# Shaping a minibinder against a ParE-like toxin

A tryptophan on a strand is the landmark of this site on a ParE-like toxin domain-containing protein from Vibrionaceae. Nearby helices add lysines, arginines and an aspartate, and an 88-residue minibinder lies across them. Every structure and outcome here is a model's prediction, untested by experiment.

Target sequence: MGKHLSIKIGNLPRTFKKSLSGMPPEIAKKARNITQQIASGTPTGEFEAKRLTINRKVLSFKIGSRYRMLMAETPNGIEPWMCCSHEDYNKIYMRISTS

Starting binder: MLSARARERMRAYVEELARRFRGDPEAERVLEEARRAVERGDFDRFVVRLALATVLAQPDLDPLEIARSLAEVDEEVERIEEEERRAQ

Structure prediction before any mutation:
């Protein structure tokens, strides 16, 4: 999915920013850096982005081993949605129904 | 920092979702975490917990609709806090 941000970096969603305030500073910095690189045209595949099975409009980005960042797909591109711990992400991911 | 009025409104949001998502253990657990965030005055964690509970319970919802609903919650709580500051 070669998507670009649907919003400007200076206008990131409040929910996304609030999720970063609860993260270690280095994780928040990496999340912002990935977002800025996507805004500059870097393909999401460079960051091993994956679509959530439970909701195919959500892209997940690995930020170190313990955190994930989620972005929502829109007709105009992708928008940062929230950053969460790997533990919280696993709750969502483990809901994948195999049958 | 969060007023009692704001916490009461936030608690109402949690209870509405708890009723709607009854029977979903993971969403109920995340909503309990949101309730505890309200009692601690941790608005950021409250918002994130509401978002997670909704994604868990309603995976077919458009993520942007979820984000819009949470932005409305954010704005309403900010209006309450502004009103409380003016009343002091």
């Amino acid at each position: 999915m070669g998507k670009h941000l649907s919003i400007k970096i200076g206008n990131l969603p409040r929910t996304f920013k609030k999720s970063l305030s609860g993260m270690p500073p280095e994780i928040a910095k990496k999340a912002r850096n990935i977002t800025q690189q996507i805004a500059s045209g870097t393909p999401t595949g460079e960051f091993e982005a994956k679509r959530l099975t439970i909701n195919r409009k959500v892209l997940s980005f690995k930020i170190g081993s313990r955190y994930r960042m989620l972005m929502a797909e829109t007709p105009n591109g992708i928008e940062p949605w929230m950053c969460c711990s790997h533990e919280d992400y696993n709750k969502i991911y483990m809901r994948i129904s195999t049958s | 920092m969060l007023s009692a009025r704001a916490r009461e409104r936030m608690r109402a949001y949690v209870e509405e979702l708890a009723r709607r998502f009854r029977g979903d253990p993971e969403a109920e657990r995340v909503l309990e975490e949101a309730r505890r965030a309200v009692e601690r005055g941790d608005f950021d964690r409250f918002v994130v917990r509401l978002a997670l509970a909704t994604v868990l319970a309603q995976p077919d919802l458009d993520p942007l609709e979820i984000a819009r609903s949470l932005a409305e919650v954010d704005e309403e709580v900010e209006r309450i806090e502004e009103e409380e500051r003016r009343a002091q």

Each variant applies its swaps to the running best, initially the starting binder.

## Helix 3 and the loops

Problem: What follows from V to S at position 48, A to I at position 51 and E to R at position 75?

Solution: The variant ranks worse than the start. On helix 3, binder V48 originally rests against target S19 and A51 grazes target M82, while E75 on helix 4 has no steady partner. The variant has no reliable placement, so the cause is unclear.

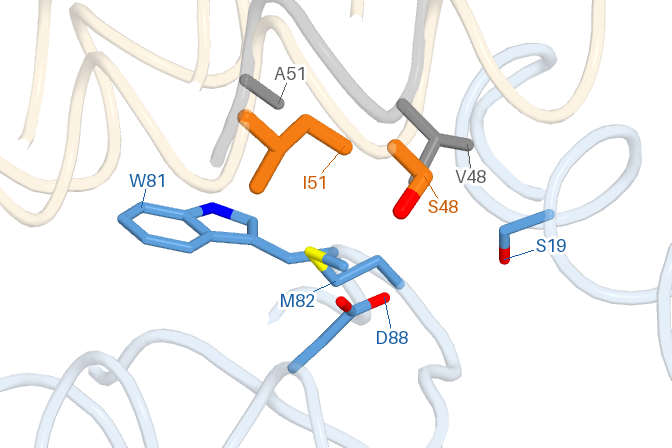
V to S at position 48 and A to I at position 51, with old side chains gray, new ones orange and target S19, W81, M82 and D88 blue. Dashes in these pictures mark polar contacts in a single prediction; a bond that most other predictions lack is treated as absent in the text.

Problem: How do two loop swaps fare, D to Y at position 24 and L to V at position 61?

Solution: They underperform in silico, leaving the complex uncertain. Tyrosine lacks the charge for D24's salt bridge to target R95, and branched valine may disturb L61's backbone hydrogen bond to target N55.

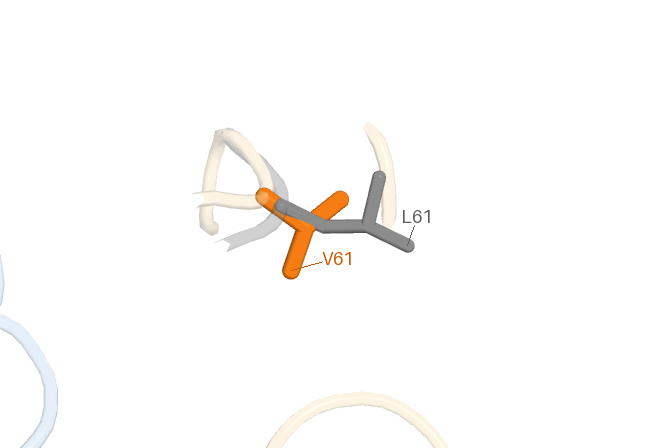
L to V at position 61, with no target residue near enough to draw.

Problem: What about V to S at position 48 alone?

Solution: It scores below the start, without a dependable pose. Small, polar serine probably cannot replace valine's packing against target S19.

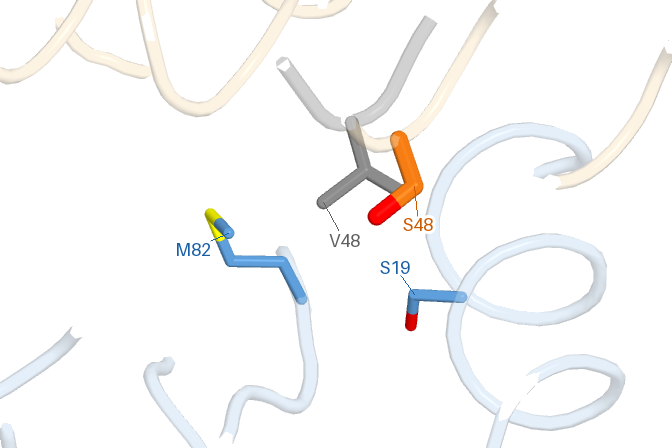
V to S at position 48, beside target S19 and M82.

Problem: Where do E to I at position 16, V to A at position 55 and D to E at position 60 lead?

Solution: This variant ranks far better and becomes the running best. On helix 3, A55 keeps valine's contact with target W81 but gives up target I92. In the loop, E60 now brushes target I54 and N55, and P59 gains target R95. Position 16, on helix 1, has no steady contact before or after. Less bulk at 55 may let the binder settle, but no swap is isolated.

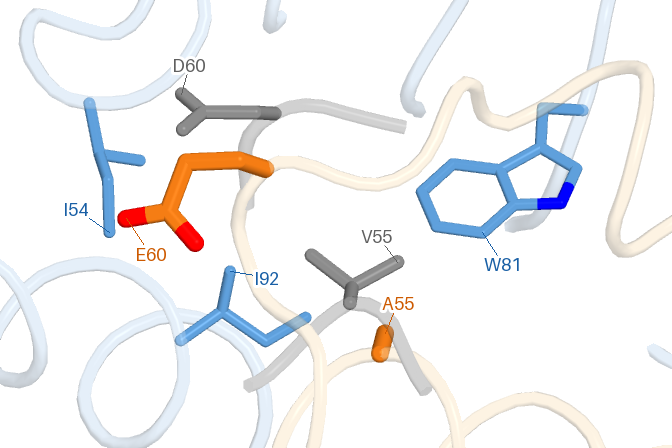
V to A at position 55 and D to E at position 60, with target I54, W81 and I92.

## The faces of helices 3 and 4

Problem: What happens with V to T at position 48, L to N at position 52 and D to E at position 74?

Solution: The design falls far below the running best and cannot be placed confidently. Binder V48 normally meets target K18 and S19, and L52 meets target D88 and I92, so polar replacements may spoil that packing. Glutamate keeps the charge at 74 but could shift the salt bridges to target R14 and K18.

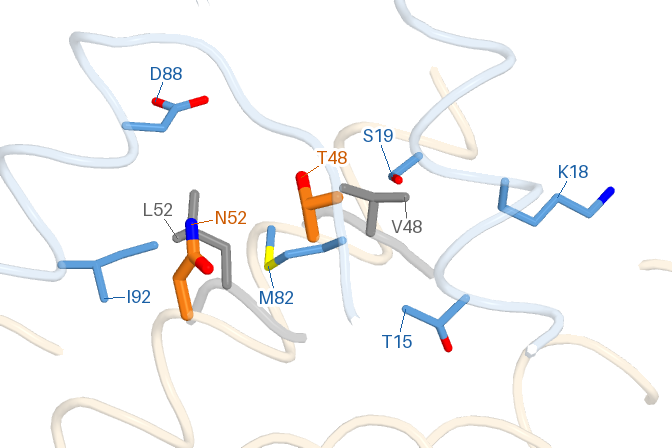
V to T at position 48 and L to N at position 52, with target K18, S19, D88 and I92.

Problem: And V to S at position 48 with E to R at position 75?

Solution: The pair underperforms heavily in silico, with no settled pose. Serine again removes a nonpolar side chain, and arginine may repel target R14, which E75 lightly touches.

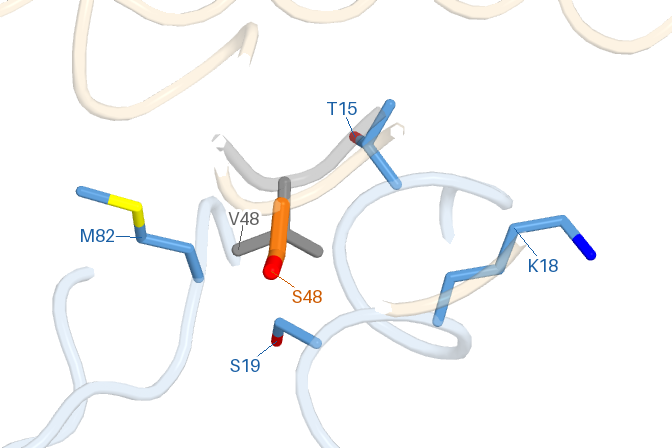
V to S at position 48, near target T15, K18, S19 and M82.

Problem: How do R to E at position 49, L to H at position 56 and L to F at position 70 compare?

Solution: They rank far worse, and the arrangement is uncertain. Glutamate puts a like charge where R49 pairs with target D88. Histidine may fit poorly where L56 nestles among target K91, I92 and R95, and phenylalanine adds bulk where L70 skims target T15.

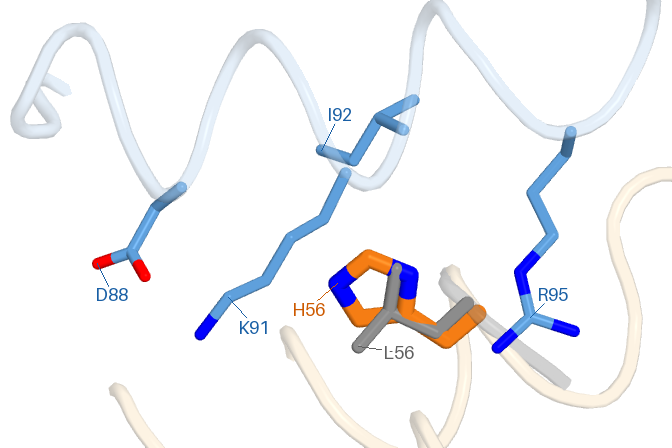
L to H at position 56, overlaid on the earlier pose, with target D88, K91, I92 and R95.

Problem: What does A to I at position 51 do by itself?

Solution: It scores far below the running best. Alanine only grazes target T15 and M82. Isoleucine may be too bulky in these surroundings, though there is no trustworthy pose to check.

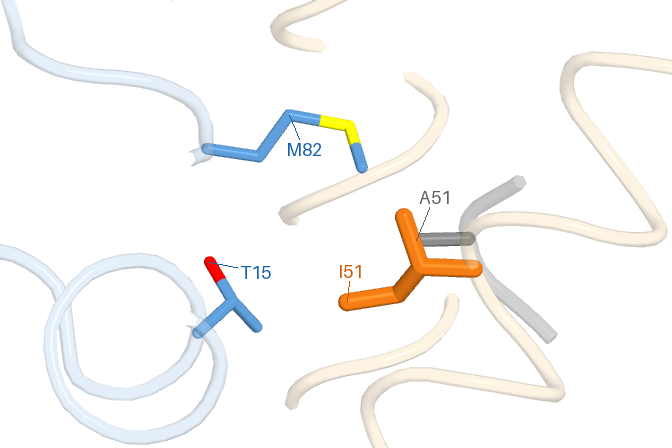
A to I at position 51, beside target T15 and M82.

## Around the tryptophan and its charged flanks

Problem: What comes of V to L at position 47, A to M at position 55 and E to Q at position 78?

Solution: A far worse ranking results, with no clear docking. Methionine may crowd target W81, which A55 touches, and leucine reshapes V47's contact with target K18. Neutral glutamine cannot keep E78's salt bridge to target R14.

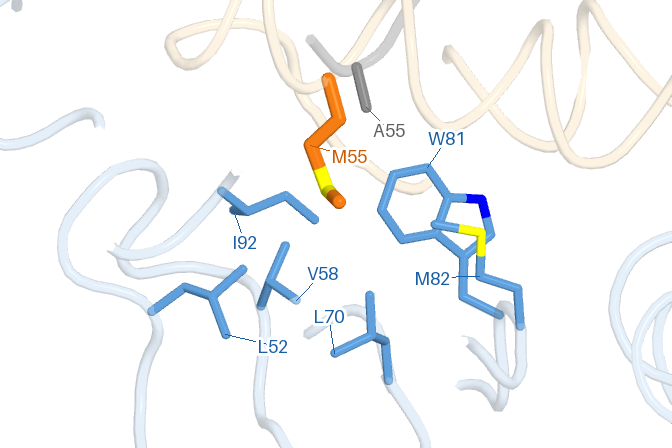
A to M at position 55, with target residues including V58, W81, M82 and I92.

Problem: What if D to Y at position 44 joins D to Y at position 74?

Solution: The variant underperforms by a wide margin in silico. Both aspartates form salt bridges with target K18; D44 also hydrogen-bonds to target S21, and D74 pairs with target R14. Lost charge plausibly explains why no convincing complex emerges.

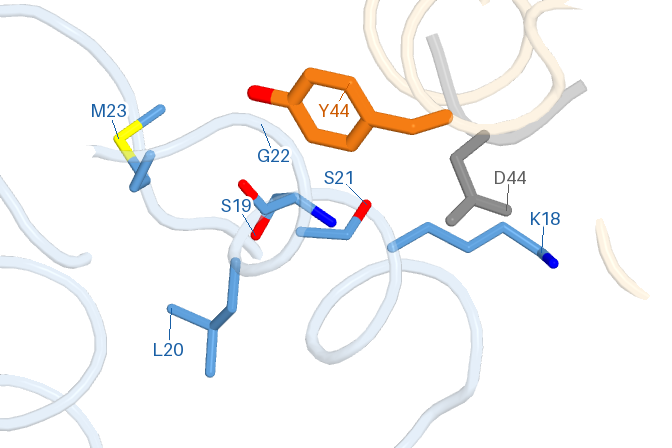
D to Y at position 44, overlaid on the earlier pose, near target K18, S19 and S21.

Problem: How about D to P at position 44 and P to F at position 63?

Solution: These score far below the running best, their placement unresolved. Proline removes the charge facing target K18 and may distort helix 3. On helix 4, phenylalanine may overfill the space P63 occupies against target V58, A72 and W81.

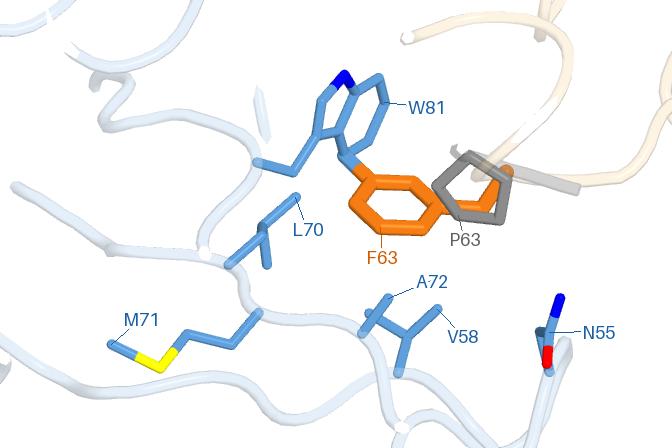
P to F at position 63, with target V58, A72 and W81.

Problem: Where do F to A at position 43, P to F at position 59 and E to A at position 78 land?

Solution: They rank far worse, lacking a credible pose. The alanines remove a ring lying against target K18 and an acid paired with target R14. Replacing proline may loosen the loop that meets target I54 and R95.

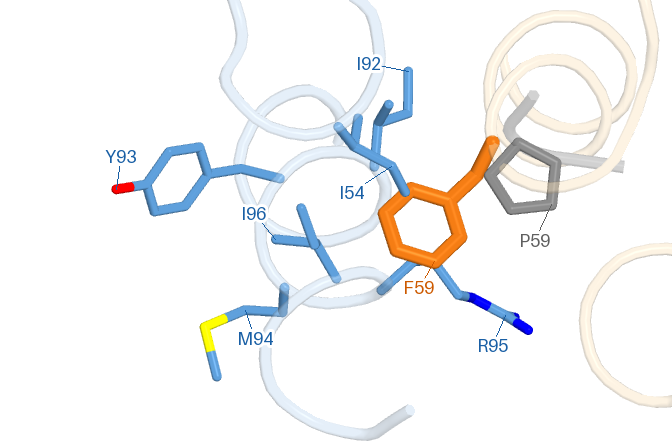
P to F at position 59, overlaid on the earlier pose, with target I54, I92 and R95.

## Along helix 3

Problem: What results from F to L at position 43 with A to I at position 51?

Solution: The pair far outperforms the running best in silico and takes its place. I51 presses against target T15 and W81, where alanine made only glancing contacts, while L43 touches target K18 more lightly than phenylalanine did. Binder E26, D74 and E75 gain packing with target K91, K18 and R14 respectively, and V47 loses target K18.

Isoleucine alone scores far lower, so its effect depends on position 43. Perhaps the smaller leucine lets helix 3 shift to accommodate it. The leucine swap is never tried alone.

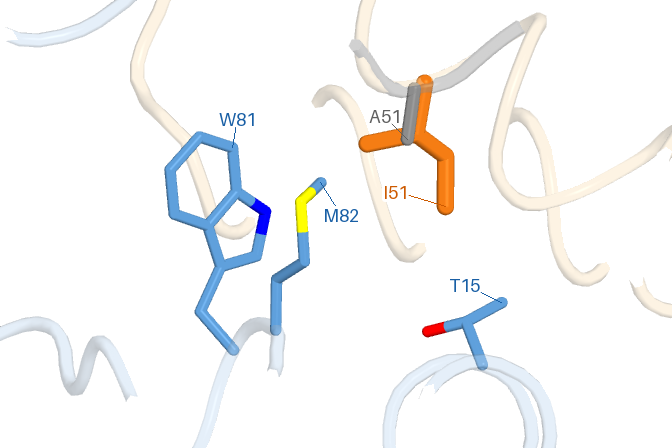
A to I at position 51, with target T15, W81 and M82.

Problem: What does T to I at position 54 change?

Solution: It ranks better and is carried forward. Neither side chain steadily touches the target, so direct contacts do not explain this. Binder V47 regains target K18, suggesting an indirect adjustment of helix 3.

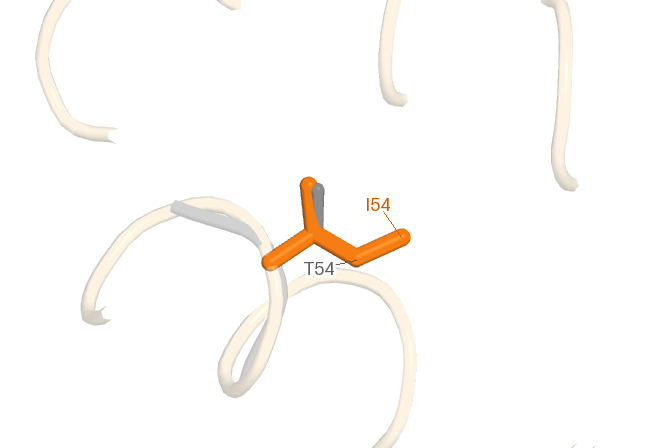
T to I at position 54, with no target residue within drawing range.

## Helix 4 and the preceding loop

Problem: How does L to Y at position 70 fare?

Solution: It scores far below the running best, with no reliable pose. Leucine just reaches target T15. An aromatic ring may not fit here, consistent with the earlier variant containing phenylalanine.

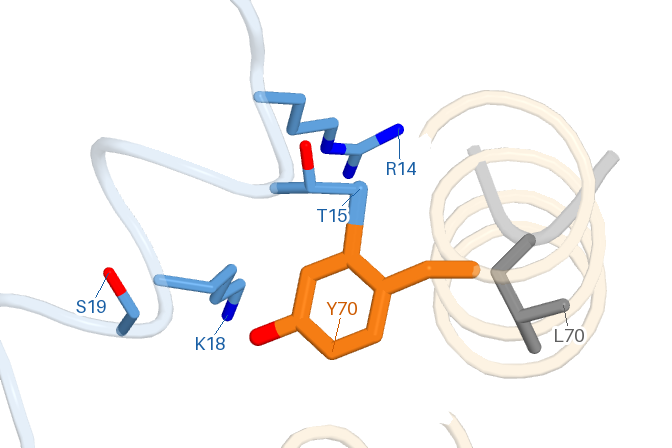
L to Y at position 70, near target R14, T15, K18 and S19.

Problem: And P to K at position 59 with D to W at position 74?

Solution: This variant ranks far worse, and its orientation is uncertain. Lysine brings positive charge where P59 rests against target R95 and S99, and tryptophan cannot form D74's salt bridges to target R14 and K18. Either could be responsible.

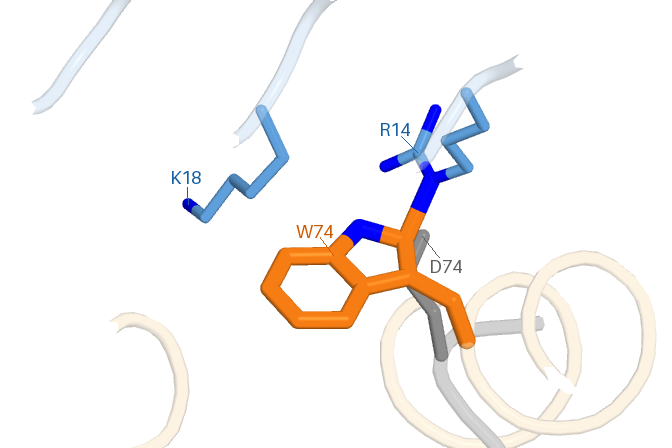
D to W at position 74, beside target R14 and K18.

## The whole interface

The best design overall carries E to I at position 16, F to L at 43, A to I at 51, T to I at 54, V to A at 55 and D to E at 60. It ranks far better than the start, with a confidently predicted interface.

Final binder: MLSARARERMRAYVEILARRFRGDPEAERVLEEARRAVERGDLDRFVVRLILAIALAQPELDPLEIARSLAEVDEEVERIEEEERRAQ

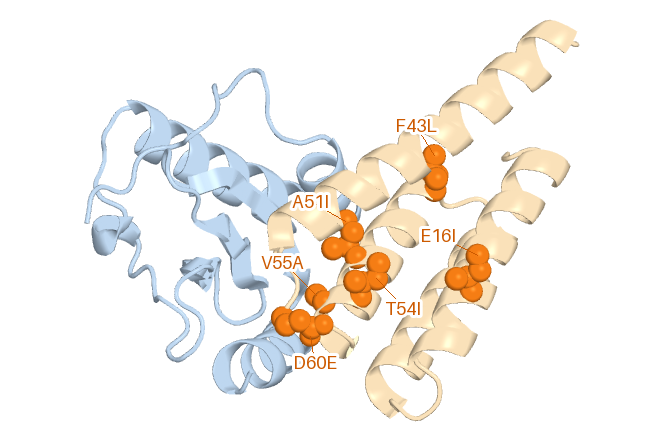
The final complex, target pale blue and binder pale orange, with side chains that differ from the start as orange spheres.

The predictions favor a nonpolar, carefully sized face on helix 3. Binder I51, accompanied by L43, and the small A55 meet target W81, as does P63 from helix 4. V47 and V48 lie against target K18, while L52 and L56 cover target I92.

Around that core, they favor complementary charges: binder D44, D74, E75 and E78 toward the target's R14 and K18 patch, D24 toward target R95, and R49 toward target D88.

They disfavor serine at 48, tyrosine at 70, and isoleucine at 51 while F43 remains. Less certainly, because those swaps come in groups, they argue against removing salt bridges, making the core polar, replacing the prolines at 59 and 63, or adding bulk at 55.